# Side-chain swaps in a minibinder against a Fusarium DUF7704 protein

The target was a DUF7704 domain-containing protein from Fusarium.

Target sequence: MATIKSIPSLYRGVFTWVDPIVASGTAYALIFHRDFMLAQLSPLFSPRVEAYDPWLWQVAGGYVVISAMQGGLLRYTNDLNIWKICQGAVCAMDLMILFSIWEMRNPPHSWSMASMSAKDWANVYGTAAFALIRIFFILEVGFGKPTKKVHSS

Starting binder: DEPHELAGEFFSEAMADFAEIAPNPPLPMIYITLFFYLFLEVNGTIDAIDELEEEAKTPEEKKEAEKEKKELIAELKAEIAEHKKDAAAIKAQL

All structures and binding outcomes here came from computational predictions of the complex, and none was measured.

## Asp47→Lys

The first candidate changed Asp47, on the binder's second helix, which only grazed the target's Pro8 and Ser9. The prediction classed this swap as strongly affinity-reducing, and the starting design remained the baseline.

The variant could not be placed reliably on the target, so there were no new contacts to read. A long, positive side chain may have been a poor substitute for a short hydrogen-bond acceptor.

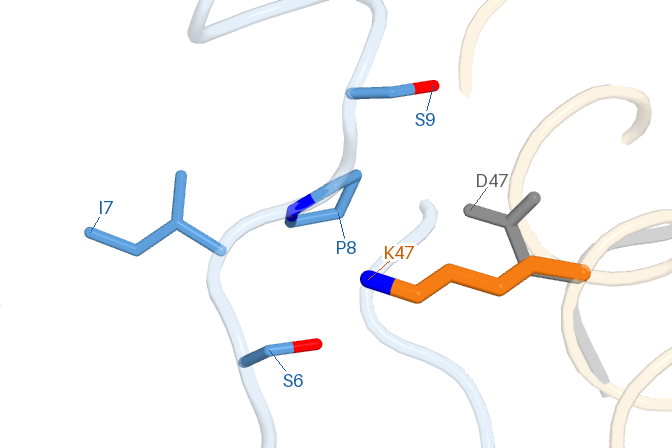
Asp47→Lys, laid onto the earlier pose near target Pro8 and Ser9, with the old side chain gray, the new one orange and target residues blue. Each close-up shows one of several predicted models, with close polar atoms joined by dashes; the text goes by what most predictions agree on, which may be fewer bonds.

## Ile32→Leu

Ile32, earlier in the same helix, rested against the target's Tyr125. Leucine there amounted to a large upgrade in predicted binding and became part of the baseline.

Leu32 still met Tyr125, but the pose shifted and the binder's Pro25 picked up target Met113. Moving the side-chain branch away from the backbone probably suited the helix and let it settle better against the target.

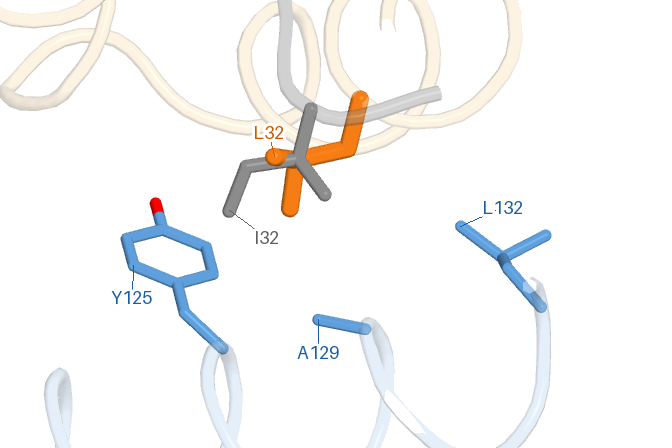
Ile32→Leu beside target Tyr125, Ala129 and Leu132.

## Glu41→Val

The binder's Glu41 lay against target Val141 and hydrogen-bonded to the backbone of Gly142 in the same loop. Between the baseline and the valine variant, the better predicted binder was the baseline.

The pose moved, and Val41 hardly reached either residue. Valine was probably too short to replace the packing that glutamate supplied.

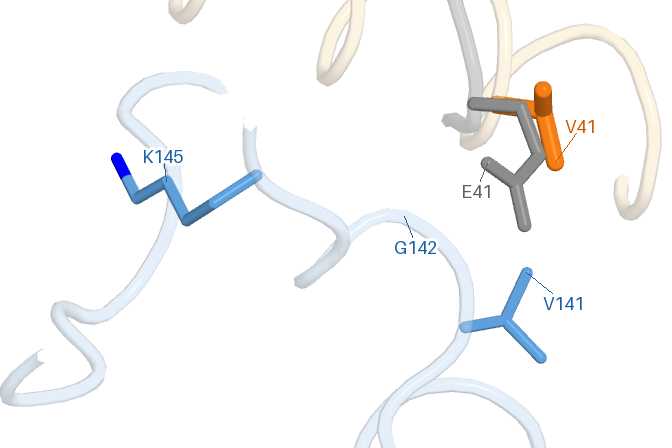
Glu41→Val beside target Val141, Gly142 and Lys145.

## Phe39→Glu

Phe39, midway along the binder's second helix, packed against target Leu10. Swapping in glutamate left a far weaker predicted binder, and phenylalanine stayed.

No trustworthy pose emerged. The likely cost was putting a charge against a leucine, which offers nothing to compensate for lost hydration.

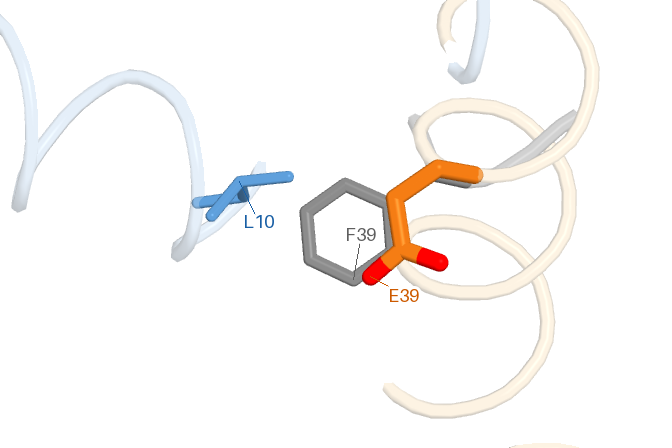
Phe39→Glu with target Leu10.

## Pro25→Ile

Pro25, at the head of the binder's second helix, touched target Met113 and Trp121. Isoleucine was classed as affinity-reducing in the model and was dropped.

Ile25 lost Trp121 and only brushed the target's Met113, Met116 and Tyr125. Proline's compact ring and restricted backbone may have held this end of the helix in a better position.

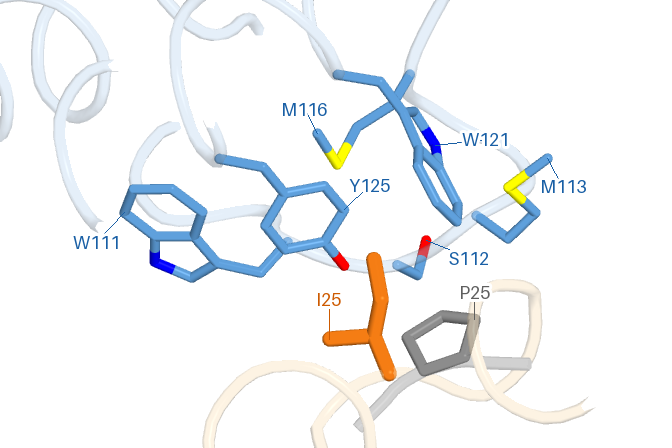
Pro25→Ile among target Met113, Met116, Trp121 and Tyr125.

## Asp47→Phe

In the current baseline, Asp47 hydrogen-bonded to both the backbone and the side chain of target Ser9. Phenylalanine came out as a large downgrade to predicted binding, so aspartate stayed.

Phe47 found no lasting contact with the target. Its ring could replace neither hydrogen bond, which probably accounted for the loss.

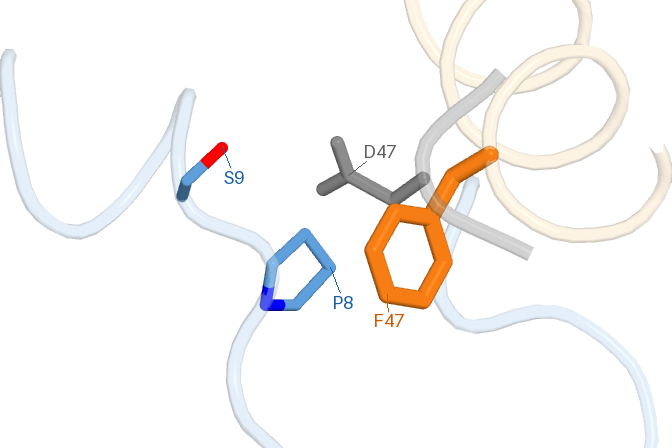
Asp47→Phe near target Pro8 and Ser9.

## Phe39→Ser

This candidate put serine in place of the binder's Phe39, the ring covering target Leu10. Of the two designs, the baseline was predicted to bind far better.

The variant had no dependable placement on the target. Since serine is uncharged, the result suggested that losing hydrophobic cover for Leu10 was damaging in itself.

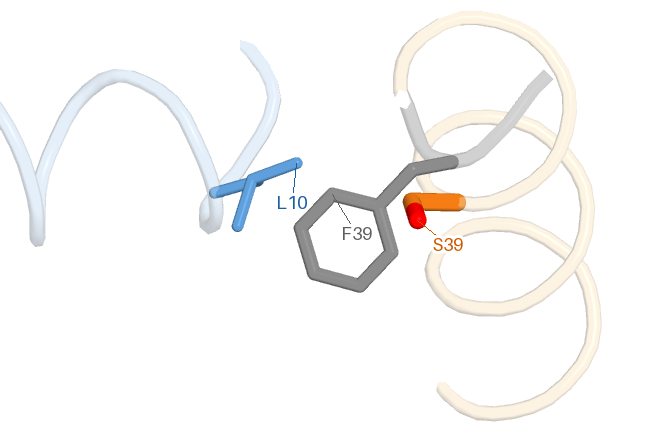
Phe39→Ser with target Leu10.

## Ala22→Val

Ala22, in the binder's first helix, hydrogen-bonded through its backbone to target Tyr125. Introducing valine made the modelled binding much weaker, and the swap was discarded.

Val22 leaned on target Trp121 and the binder's Leu40 gained target Val141, but the hydrogen bond was gone. The extra bulk may have pushed the backbone away from Tyr125, at a cost the new packing did not repay.

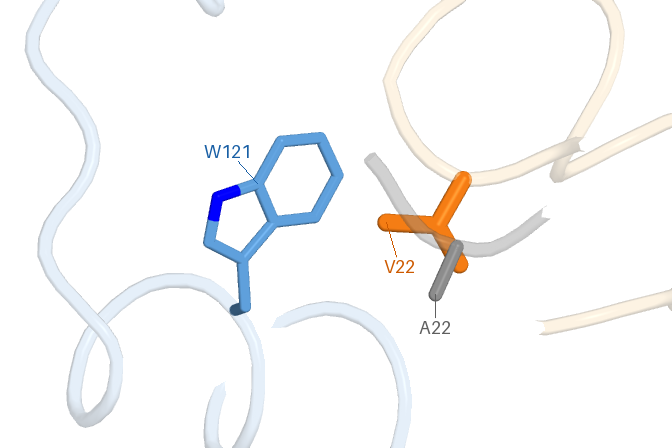
Ala22→Val beside target Trp121.

## Pro28→Gly

Pro28, early in the binder's second helix, sat against target Tyr125. Glycine was predicted to be strongly affinity-enhancing and joined Leu32 in the baseline.

Gly28 itself scarcely touched the tyrosine. The pose shifted, however, so that the binder's Ala22 packed against Tyr125 and its Leu32 reached target Leu132. Removing the proline ring seemed to make room for the neighbours to fit more closely.

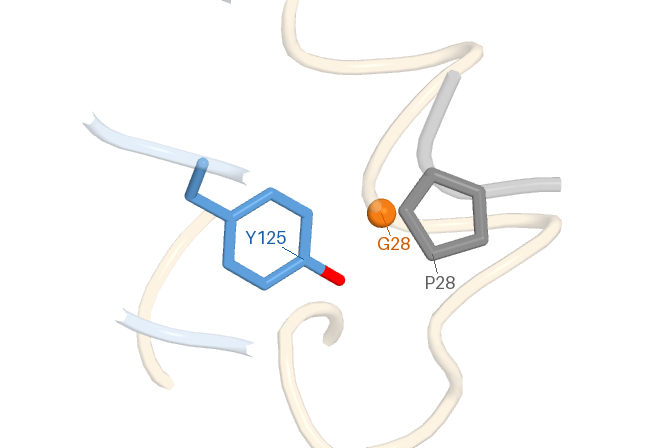
Pro28→Gly beside target Tyr125.

## Tyr37→Pro

The binder's Tyr37 spanned target Phe136 and Val141. Proline proved a neutral swap for predicted binding, and the baseline kept tyrosine.

Pro37 held only Phe136. Target Leu132 lost the binder's Leu32 and Thr33 but gained its Phe36, while binder Glu41 and Asn43 picked up hydrogen bonds to the backbones of target Gly142 and Leu10, respectively. These changes may have cancelled out, although a mid-helix proline would ordinarily be a risk to folding.

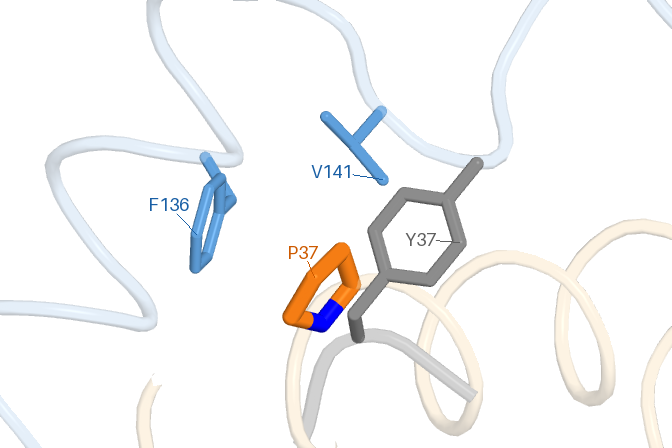
Tyr37→Pro beside target Phe136 and Val141.

## Phe39→Leu

Here the binder's Phe39, still against target Leu10, became leucine. Of the baseline and this variant, the better predicted binder was the variant, which was carried forward.

Leu39 kept the Leu10 contact in a shifted pose. The binder's Asn43 now hydrogen-bonded to target Ser9 and the Leu10 backbone, and its Leu32 added target Ala129. Unlike glutamate or serine, leucine preserved the hydrophobic character, and its smaller size probably let the nearby polar groups meet.

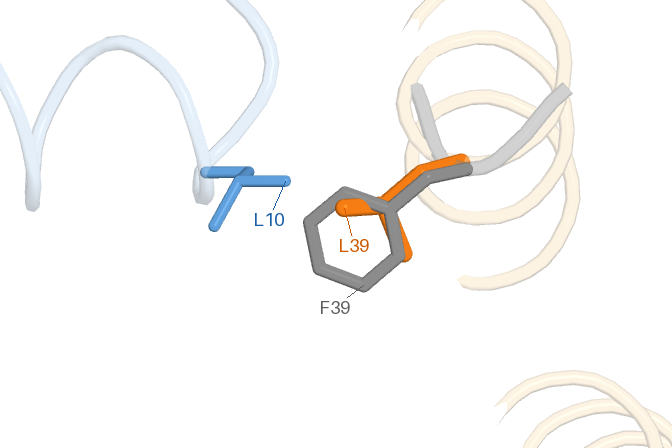
Phe39→Leu beside target Leu10.

## Phe36→Tyr

The binder's Phe36 lay across Ala129, Ile133 and Phe136 on a target helix. Changing it to tyrosine gave a weaker predicted binder, and the baseline stood.

Tyr36 kept the same partners, but binder Leu32 lost target Tyr125. The hydroxyl was probably awkward to accommodate on this nonpolar patch and may have disturbed the adjacent packing.

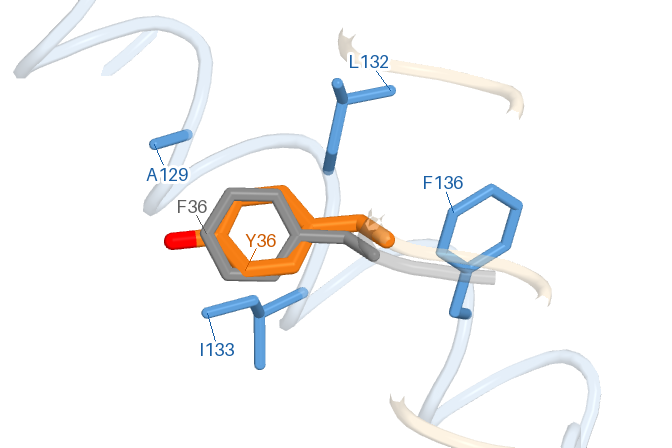
Phe36→Tyr among target Ala129, Leu132, Ile133 and Phe136.

## Glu41→Gln

By now the binder's Glu41 formed a salt bridge with target Lys145, alongside its Val141 packing and Gly142 hydrogen bond. Glutamine was classed as affinity-neutral in the prediction and was not adopted.

Gln41 retained only the Val141 packing. Taken with the valine result, this suggested that reaching Val141 mattered more than the charge or the hydrogen bond.

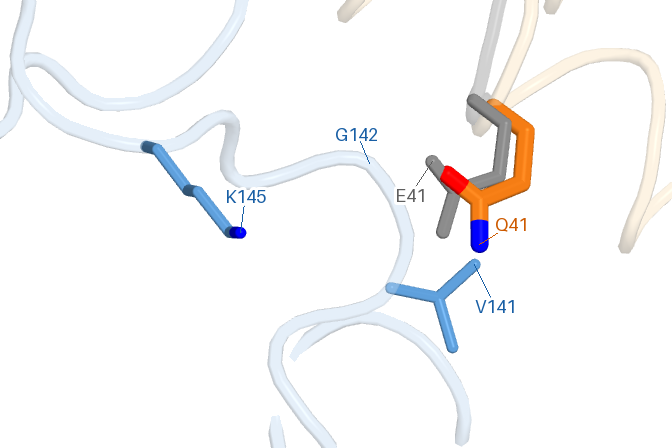
Glu41→Gln beside target Val141, Gly142 and Lys145.

## Met29→Phe

Met29, on the binder's second helix, contacted target Tyr125 and Ala128. Phenylalanine was neither an upgrade nor a downgrade to computed binding, so methionine stayed.

Phe29 kept both partners and added target Trp121 and Val124, while binder Leu32 lost Tyr125. The larger ring apparently gained its packing at a neighbour's expense.

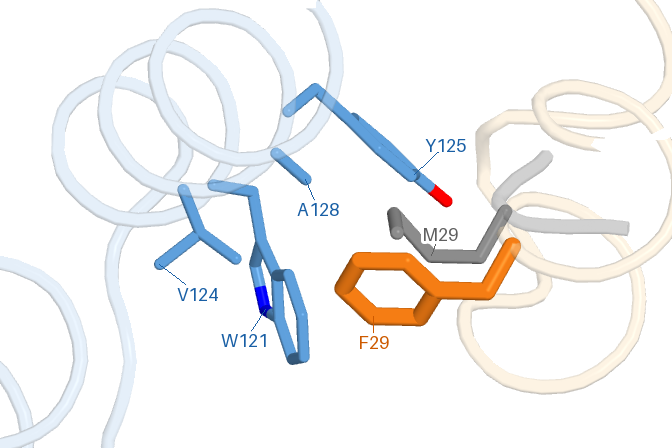
Met29→Phe among target Trp121, Val124, Tyr125 and Ala128.

## Asp47→Ile

This candidate replaced the binder's Asp47, still hydrogen-bonded to target Ser9, with isoleucine. Of the pair, the baseline had the better predicted affinity and was retained.

Ile47 packed against target Pro8, but the aspartate's hydrogen bonds disappeared, as did those from binder Asn43 to target Ser9 and Leu10. Together with lysine and phenylalanine, it pointed to a need for a short hydrogen-bond acceptor here.

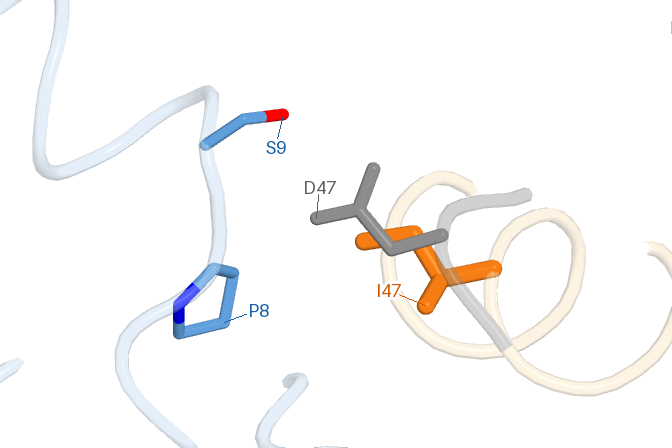
Asp47→Ile near target Pro8 and Ser9.

## Ile32→Leu, Pro28→Gly and Phe39→Leu together

The best design carried these three swaps. Its interface was modelled with confidence, and it was predicted to bind far better than the start.

Final binder: DEPHELAGEFFSEAMADFAEIAPNPPLGMIYLTLFFYLLLEVNGTIDAIDELEEEAKTPEEKKEAEKEKKELIAELKAEIAEHKKDAAAIKAQL

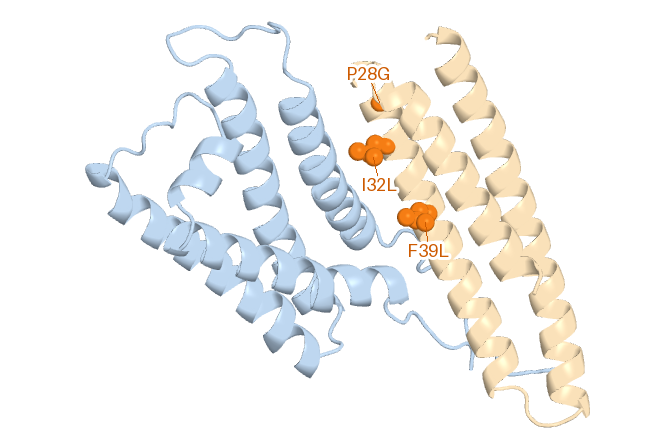
The whole final complex, with the target pale blue, the binder pale orange and the changed residues Gly28, Leu32 and Leu39 as orange spheres.

## What the predictions favored

The predictions favored a largely hydrophobic binder helix laid along the target's Tyr125 to Phe136 and across its Leu10. At the centre they preferred leucine to isoleucine at binder position 32, and phenylalanine to tyrosine at 36. Position 39 needed a hydrophobic side chain, with leucine the best tried and glutamate and serine the ones to avoid. The binder's Phe18, Thr33 and Leu40 added packing but were never varied.

Near target Trp121 and Tyr125, compact binder residues did best: alanine at 22, proline at 25 and glycine at 28. Branched replacements at 22 and 25 weakened predicted binding, while a larger ring at 29 brought no net gain.

Toward the other end, the models favored Asp47, which joined binder Asn43 in hydrogen-bonding to the target around Ser9. Positive or hydrophobic replacements at 47 were all penalized. Binder position 37 tolerated proline, and 41 appeared to need a side chain long enough to reach target Val141, with or without a charge.